A tryptophan just ahead of the paired active-site cysteines is the most distinctive residue of this site on Paenibacillus thioredoxin. The binder is an antibody Fv, examined here as a ranked series of variants. All structures and binding effects are computed, and none is measured.

Target sequence: MAIQHATDQNFNQLVQGNGVTVVNFWASWCGPCRMYAPILEAFANEAEGKVSVIKVNVDENPVTSAQYSIMSIPSTLIFQNSTLKYKETGILPARTLRTLVTGEAE

Starting Fv: VH: QVQLVQSGAEVKKPGASVKVSCKGSGYTFTDFLLHWVRQAPGQRLEWIGEIYPKYGYARYNQKFKGRVTLTVDISASTAYMELSSLRSEDTAVYYCAREEDYKMAMGIWGQGTLVTVSS VL: DVVMTQSPLSLPVTPGEPASISCRSSQSVVAEGGKDLLNWYLQKPGQSPQLLIYGASKRFSGVPDRFSGSGSGTDFTLKISRVEAEDVGVYYCMQILSAPGTFGQGTKVEIK

The predicted pose of the binder on its target:
């Protein structure tokens, strides 16, 4: 239950506020997204109560996808205190996700 | 042209291991998932697992848990499937296949590798 | 595991006649977003499998338009409008939405 699914209508509300939000742009036809999903699920469970994890289906949410220029999937965006801090295409290992959400240099 | 070329036939004894190679050419190897599928004589196709070459992330059919390892050598554009503790029922043709972008379907197949396990 | 059940398992046909193959999955193969992720493959004698249909109904590149796929949810059909001699082989339906990926038993199509 740790992962929320955003829509074009509620995306901005879900990334607002204090704290860290990890956003995954995906689609059902995306093979690499299938490989990324369990990594994100494990991370979301590990970070429950500390970091919000949300998913955006690009087929259902074209406005949000266009707003952030999502050109390929999977893509990961990380918001910190309502400000976009990180955007990356591809699968991020769990270690990378942990580092990015804490803001600690390695 | 896009191709997957597999290593040659193998004859093994029970208890041994086999490592089948699958070399991709004509495309960017790291951009596509690779699947491994086998077919025992007269039987249906059976999915073994898949690997994403860019990061080496693999998922396995739990039927093979502990006996199969999927790996890649990106510099050689080659994937490997290693099956250990071979049994006679592992006698099959082993295929690698590339998943096509945005289709979740295997559009390019290797020629197959016959692995025979006999005493 | 998702069980894929094909019928018939053997289908002798006369060239020029239609053929129809059914595939039923033990659970929905509909992905989030409403896409039916059901594939059809043909394995001709002595050859590797080849992709015919993906997404339940979309023909793969180079596949003749006499092949069509239909269905949704758990019930799917492959149709060949007029069977030709080169269409002989074993047809498999397949899903990969739920791991492990699973194939049907196969339907052997042959000319009588």
């Amino acid at each position: 239950m740790a992962i929320q699914h955003a829509t074009d209508q509620n995306f901005n509300q879900l990334v607002q506020g204090n704290g860290v939000t990890v956003v995954n742009f995906w689609a059902s036809w995306c093979g690499p997204c299938r490989m990324y999903a369990p990594i994100l699920e494990a991370f979301a469970n590990e970070a429950e109560g500390k970091v919000s994890v949300i998913k955006v289906n690009v087929d259902e949410n074209p406005v949000t996808s266009a707003q952030y220029s999502i050109m390929s999937i999977p893509s990961t965006l990380i918001f910190q205190n309502s400000t976009l801090k990180y955007k990356e295409t591809g699968i991020l290992p769990a270690r990378t996700l942990r580092t990015l959400v804490t803001g600690e240099a390695e | 042209q896009v191709q997957l070329v597999q290593s040659g036939a193998e004859v093994k004894k029970p208890g041994a291991s086999v490592k089948v190679s699958c070399k991709g050419s004509g495309y960017t190897f790291t951009d596509f998932l690779l699947h491994w599928v086998r077919q025992a004589p007269g039987q249906r196709l059976e999915w073994i697992g898949e690997i994403y070459p860019k990061y080496g992330y693999a998922r396995y059919n739990q039927k093979f848990k502990g006996r199969v390892t999927l790996t890649v050598d990106i510099s050689a554009s080659t994937a490997y499937m290693e099956l250990s503790s071979l049994r006679s029922e592992d006698t099959a043709v082993y295929y690698c296949a590339r998943e096509e972008d945005y289709k979740m379907a295997m559009g390019i197949w290797g020629q197959g590798t016959l692995v025979t396990v006999s005493s | 595991d998702v069980v894929m059940t094909q019928s018939p398992l053997s289908l002798p046909v006369t060239p020029g006649e239609p053929a129809s193959i059914s595939c039923r999955s033990s659970q929905s193969v509909v992905a989030e977003g409403g896409k039916d992720l059901l594939n059809w493959y043909l394995q001709k004698p002595g050859q590797s499998p080849q992709l015919l249909i993906y997404g339940a109904s979309k023909r793969f590149s180079g596949v003749p338009d006499r092949f069509s796929g239909s269905g949704s949810g758990t019930d799917f059909t492959l149709k060949i409008s007029r069977v030709e001699a080169e269409d002989v082989g074993v047809y498999y339906c397949m899903q990969i939405l739920s791991a492990p990926g699973t194939f049907g038993q196969g339907t052997k199509v042959e000319i009588k």

Numbering runs sequentially along each chain. Binder residues carry the prefix VH or VL, and unprefixed numbered residues belong to the target. Each step modifies the template, the best design so far. The first template is the starting Fv, which cannot be placed on the target with confidence.

## Step 1: VL Gly33→Asp

The prediction for VL Gly33→Asp is improved binding. The new aspartate, in CDR-L1, hydrogen-bonds to target Ser28, although it also lies near the like charge of Asp59. A polar anchor, which glycine has no side chain to supply, plausibly outweighs that repulsion, but the uncertain starting complex prevents a direct comparison. This variant becomes the template.

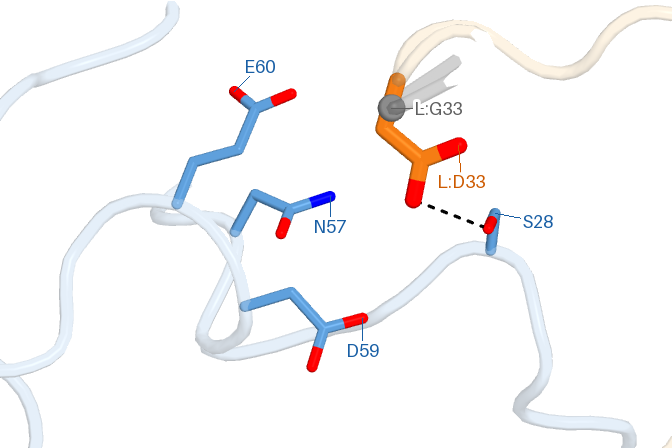
VL Gly33→Asp, with the old side chain in gray, the new one in orange, and target Ser28, Asn57, Asp59 and Glu60 in blue. Here and below, any dashes link polar atoms that lie close in one sampled model; the discussion ignores those that don't recur across predictions.

## Step 2: VH Tyr57→Trp

Set against the template, VH Tyr57→Trp shows inferior predicted binding. The CDR-H2 tyrosine rests against target Ile91, whereas the tryptophan variant has no reliable bound arrangement. The larger indole may fit poorly here, though there are no contacts to confirm this. The template is kept.

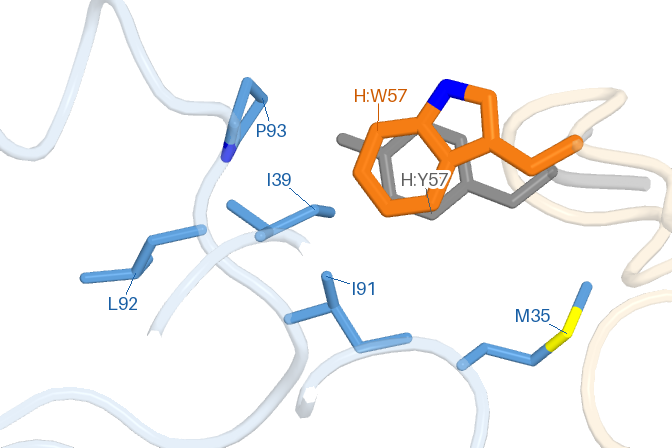
VH Tyr57→Trp with target Met35, Ile39, Ile91, Leu92 and Pro93.

## Step 3: VH Met104→Ala

In silico, VH Met104→Ala greatly improves affinity. The CDR-H3 methionine touches target Trp29 and Arg34, and alanine keeps only Trp29. Elsewhere, VL Glu32 gains a salt bridge to Lys55, while VL Asp33 gains packing against Trp26 and a hydrogen bond to the Ser28 backbone. In exchange, VH Leu33 leaves Pro32, VH Tyr52 leaves Met35, and VH Glu50 loses its salt bridge to Arg34.

Removing bulk appears to let the Fv settle with CDR-L1 better engaged. The substitution is carried forward.

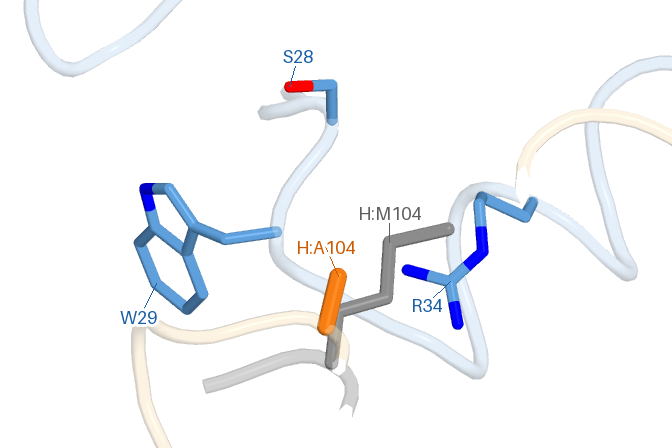
VH Met104→Ala with target Ser28, Trp29 and Arg34.

## Step 4: VH Tyr102→Met

VH Tyr102→Met is expected to leave binding about the same. Both side chains lie against target Trp29, suggesting that this CDR-H3 contact does not need an aromatic ring. The template retains tyrosine.

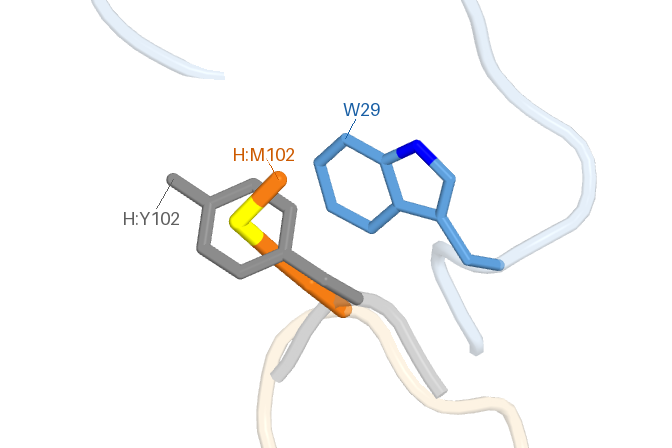
VH Tyr102→Met with target Trp29.

## Step 5: VL Asp33→Phe

Modeling suggests that the binder loses much affinity upon VL Asp33→Phe. Aspartate nestles against target Trp26 and Ser28, hydrogen-bonding to Asn57 and to both the side chain and backbone of Ser28. Phenylalanine cannot form those bonds and instead leans on Asn57 and Glu60. The salt bridge from VL Glu32 to Lys55 also disappears.

New packing of VH Leu33 against Pro32, and of VH Tyr52 against Met35 and Ile91, apparently cannot replace the polar network. Aspartate stays.

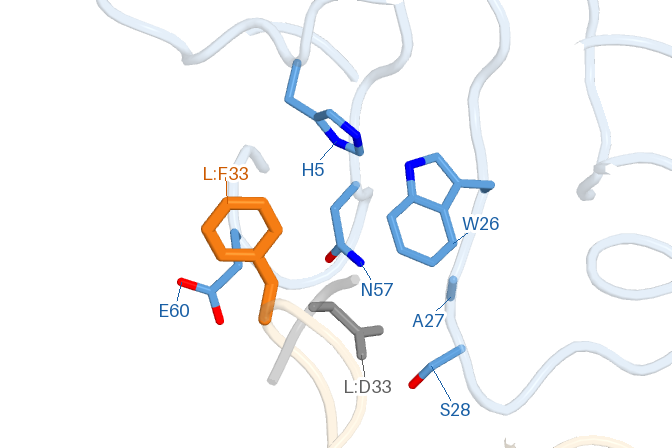
VL Asp33→Phe with target Trp26, Ser28, Asn57 and Glu60.

## Step 6: VL Ala31→Tyr

For VL Ala31→Tyr, the computed result is impaired binding. The CDR-L1 alanine only grazes target Ser28, whereas tyrosine contacts Trp26, Ser28 and Arg34, and VL Lys35 gains a salt bridge to Asp59. However, VL Asp33 loses its packing against Ser28 and its hydrogen bonds to Asn57 and the Ser28 backbone. The larger residue seems to make its contacts at the expense of a more valuable neighbor, and it is not adopted.

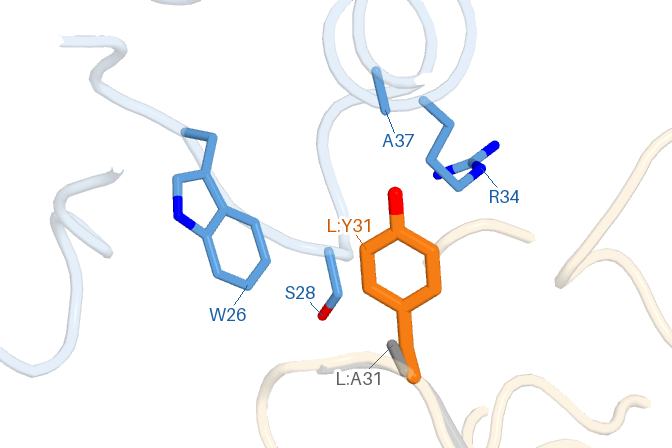
VL Ala31→Tyr with target Trp26, Ser28, Arg34 and Ala37.

## Step 7: VH Arg59→Tyr and VH Tyr102→Phe

Compared with the template, the variant combining VH Arg59→Tyr and VH Tyr102→Phe is far inferior in modeled binding. In CDR-H2, arginine lies against target Met35, which the replacing tyrosine hardly reaches. In CDR-H3, phenylalanine preserves the Trp29 contact. VH Leu33 gains contact with Pro32, VH Glu99 a hydrogen bond to the Gly31 backbone, and VL Lys35 a salt bridge to Asp59.

The tolerance seen in step 4 makes loss of the arginine the likelier cause, but neither substitution is isolated. Both are discarded.

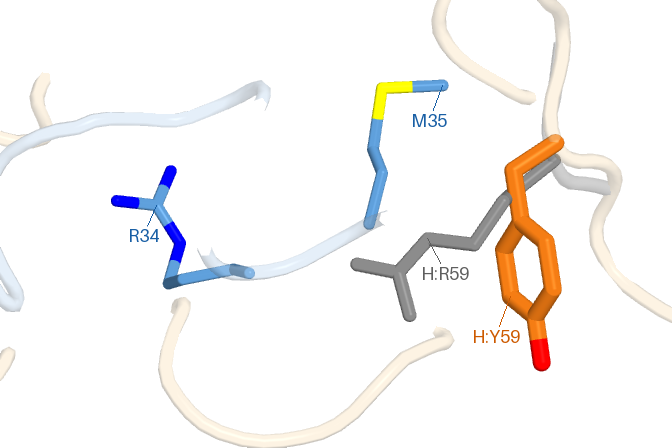
VH Arg59→Tyr with target Arg34 and Met35.

## Step 8: VH Tyr55→Gln and VH Tyr57→Val

Computed affinity rises with VH Tyr55→Gln and VH Tyr57→Val, both in CDR-H2. VH Tyr55 touches only target Gly90, whereas glutamine also reaches Ile91 and hydrogen-bonds to its backbone. VH Val57 keeps its predecessor's contacts with Met35 and Ile91, and VH Leu33 gains packing against Pro32.

A flexible amide suits an accessible loop backbone, and a compact hydrophobic residue suits the adjoining nonpolar patch, so either or both could contribute. The pair enters the template.

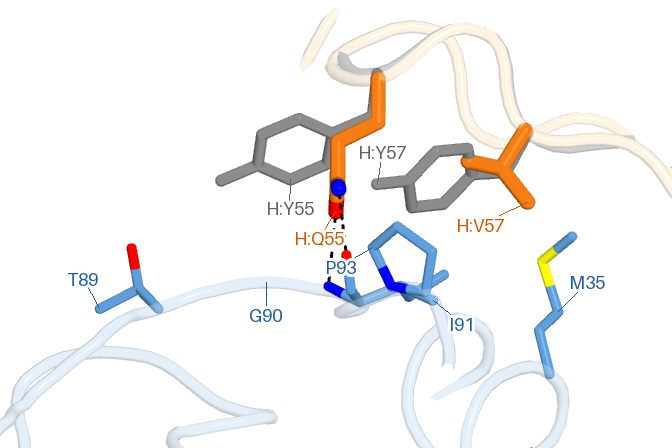
VH Tyr55→Gln and VH Tyr57→Val with target Met35, Gly90 and Ile91.

## Step 9: VH Tyr52→Met and VH Tyr102→Arg

If VH Tyr52→Met and VH Tyr102→Arg were made together, binding would be expected to change little. The CDR-H2 methionine keeps the tyrosine's contact with target Pro32 and adds Ile91. Arginine maintains the Trp29 contact and adds a salt bridge to Asp59. The cost of ordering flexible side chains may offset these additions, or the substitutions may cancel each other. The template is unchanged.

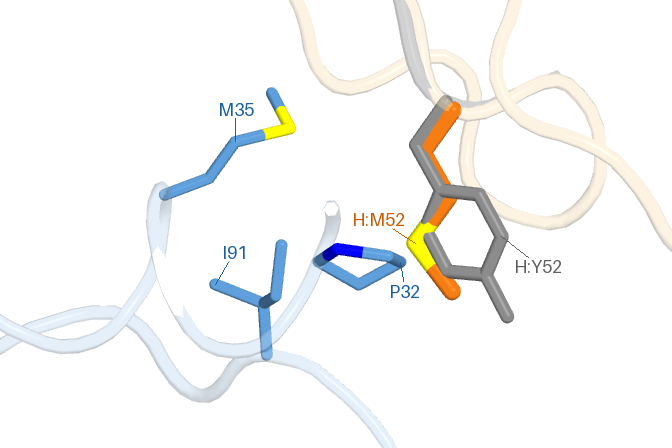
VH Tyr52→Met with target Pro32, Met35 and Ile91.

## Step 10: VH Ala104→Val

Modeling indicates a large loss of affinity upon VH Ala104→Val. Valine touches target Trp29 as alanine does, but VL Asp33 no longer packs against Ser28 or bonds to its backbone or to Asn57. Together with step 3, this suggests that anything much larger than alanine here keeps CDR-L1 from seating fully. Alanine is retained.

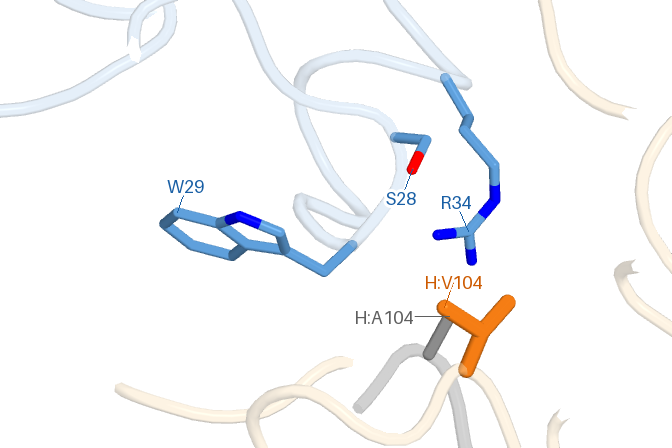
VH Ala104→Val with target Ser28, Trp29 and Arg34.

## Step 11: VH Tyr102→Lys and VL Asp33→Thr

The prediction for VH Tyr102→Lys with VL Asp33→Thr is weaker binding. Lysine still lies against target Trp29. Threonine touches Trp26 and Asn57 but lacks the aspartate's hydrogen bonds to Ser28 and Asn57, and VL Leu37 loses contact with Ser28. The missing bonds are a plausible cause, although this pair alone cannot establish that. Neither substitution is kept.

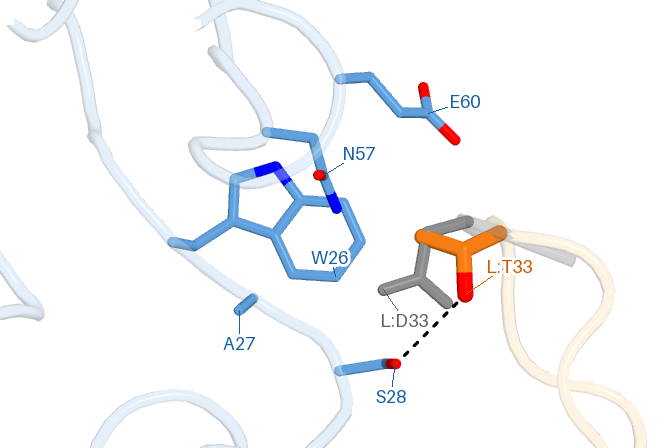
VL Asp33→Thr with target Trp26, Ala27, Ser28, Asn57 and Glu60.

## Step 12: VH Leu33→Trp and VL Leu97→Ile

Against the template, VH Leu33→Trp with VL Leu97→Ile gives far poorer predicted binding. VH Leu33, in CDR-H1, covers target Gly31 and Pro32 between the cysteines, while VL Leu97, in CDR-L3, merely brushes Arg34. The variant cannot be positioned reliably, so its contacts are unknown. Tryptophan may be too bulky for this surface, but the isoleucine could also contribute. Both leucines stay.

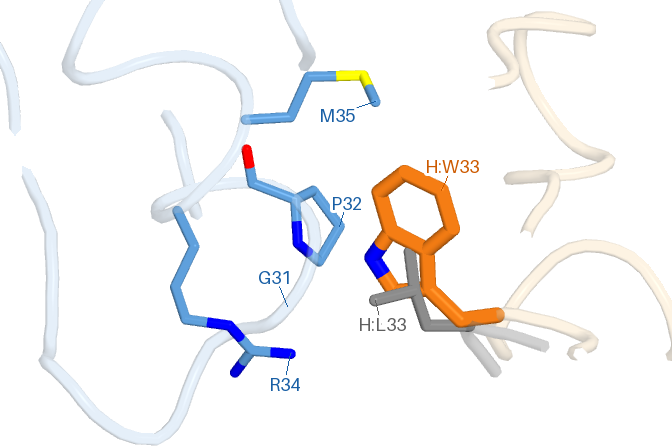
VH Leu33→Trp with target Gly31, Pro32, Arg34 and Met35.

## Step 13: VL Asp33→Thr

In silico, affinity declines steeply with VL Asp33→Thr alone. Threonine again touches target Trp26 and Asn57 without reproducing the hydrogen bonds to Ser28 and Asn57. Its short, branched side chain appears unable to stand in for a carboxylate. This substitution is sufficient to account for a loss in step 11, though the contacts do not explain why that pair fares less badly. The template keeps aspartate.

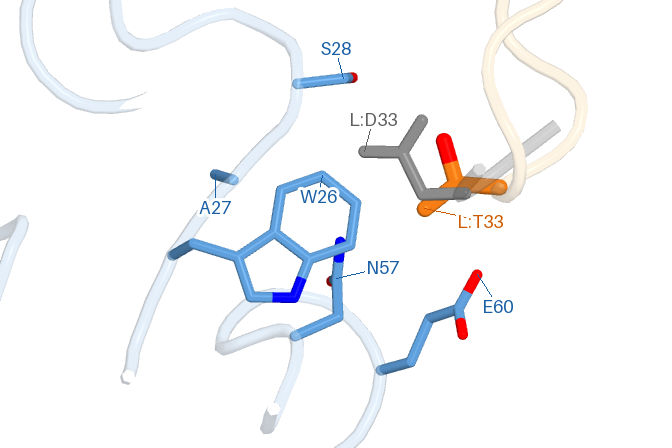
VL Asp33→Thr with target Trp26, Ala27, Ser28, Asn57 and Glu60.

## Step 14: VH Tyr52→His and VH Arg59→Trp

Making VH Tyr52→His and VH Arg59→Trp is expected to compromise binding severely. Histidine keeps target Pro32 and adds Met35. Where arginine touches only Met35, tryptophan also reaches Pro38 and Ile39 and hydrogen-bonds to the Met35 backbone. VL Lys35 gains a salt bridge to Asp59.

These richer contacts do not explain the result. As in step 7, a large loss accompanies replacement of VH Arg59, which hints at a role for it without proving one. The pair is set aside.

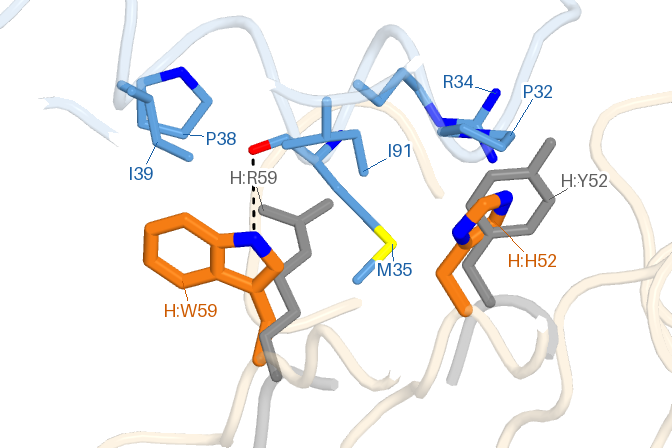
VH Tyr52→His and VH Arg59→Trp with target Pro32, Met35, Pro38 and Ile39.

## Step 15: VH Leu33→Asp and VH Tyr52→Arg

Modeling suggests that the binder gives up much affinity upon VH Leu33→Asp and VH Tyr52→Arg. Both new residues still touch target Pro32, but the leucine's contact with Gly31 is lost. The backbone of VL Ile96 gains a hydrogen bond to Arg34. Placing charged groups against a nonpolar proline probably carries a desolvation cost, which cannot be apportioned between the substitutions. The template stands.

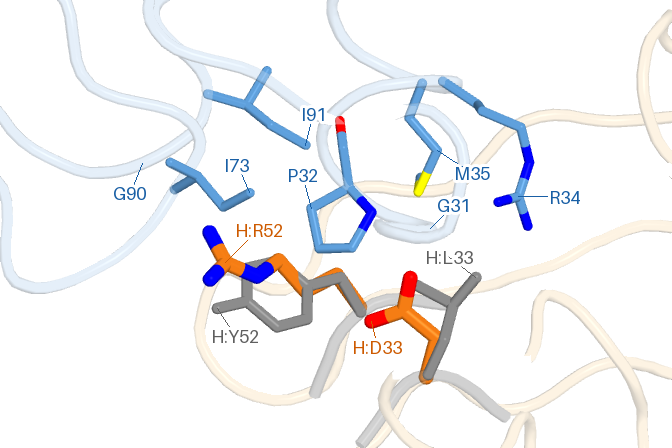
VH Leu33→Asp and VH Tyr52→Arg with target Gly31, Pro32, Arg34, Met35 and Ile91.

## Step 16: VL Ala31→Leu

The computed result for VL Ala31→Leu is greatly impaired binding. Leucine presses against target Trp26 and Ser28, where alanine only skims Ser28. Both VL Asp33 and VL Leu37 lose their packing against Ser28, and the aspartate also loses its bond to that residue's backbone. As with tyrosine in step 6, added bulk seems to displace the neighbors, although size alone does not explain why leucine fares worse. Alanine is retained.

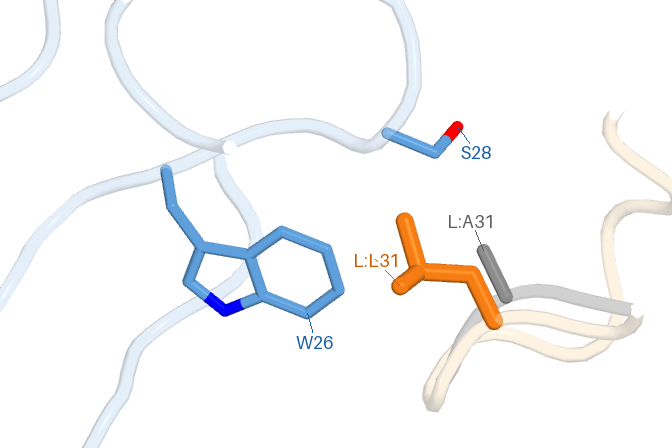
VL Ala31→Leu with target Trp26 and Ser28.

## The best design and the target's preferences

The best design is the template from step 8, carrying VL Gly33→Asp, VH Met104→Ala, VH Tyr55→Gln and VH Tyr57→Val. Its predicted binding is far better than that of the starting Fv, and its interface is modeled with confidence.

Final Fv: VH: QVQLVQSGAEVKKPGASVKVSCKGSGYTFTDFLLHWVRQAPGQRLEWIGEIYPKQGVARYNQKFKGRVTLTVDISASTAYMELSSLRSEDTAVYYCAREEDYKAAMGIWGQGTLVTVSS VL: DVVMTQSPLSLPVTPGEPASISCRSSQSVVAEDGKDLLNWYLQKPGQSPQLLIYGASKRFSGVPDRFSGSGSGTDFTLKISRVEAEDVGVYYCMQILSAPGTFGQGTKVEIK

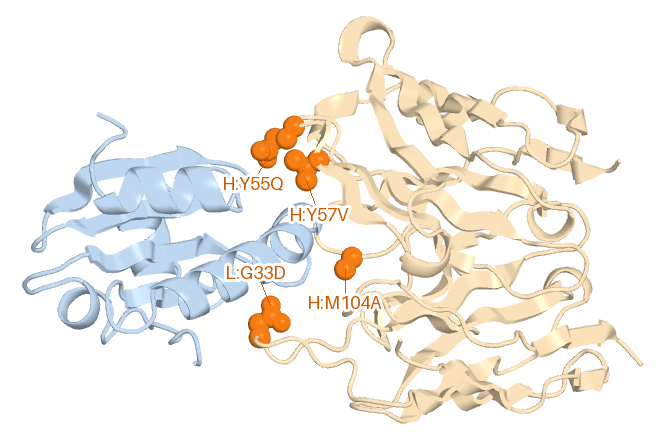
The final complex, with the target in pale blue, the binder in pale orange, and side chains that differ from the start as orange spheres.

At target Trp26, Ser28 and Asn57, the predictions favor a short hydrogen-bonding carboxylate, VL Asp33, over glycine, threonine or phenylalanine. It is flanked by VL Glu32, which forms a salt bridge to Lys55, and VL Leu37, which rests on Ser28. Alanine is favored at VL position 31 and VH position 104, where every larger residue tried comes with a less complete network around the aspartate.

Across the nonpolar surface of Gly31, Pro32, Met35 and Ile91, the favored design uses uncharged packing residues, VH Leu33, VH Tyr52 and VH Val57, with the amide of VH Gln55 bonding to the Ile91 backbone. VH Arg59 lies against Met35, and VH Glu99 pairs with Arg34. These preferences are less certain, since they rest mostly on paired substitutions or on contacts alone. VH position 102, against Trp29, appears more permissive and accepts methionine in place of tyrosine.

The predictions disfavor tryptophan at VH position 57 and, within the pairs tried, charged residues against Pro32, tryptophan at VH position 33 and aromatic replacements for VH Arg59. Above all, they favor preserving the hydrogen bonds to Ser28 and Asn57 over adding contacts with larger side chains.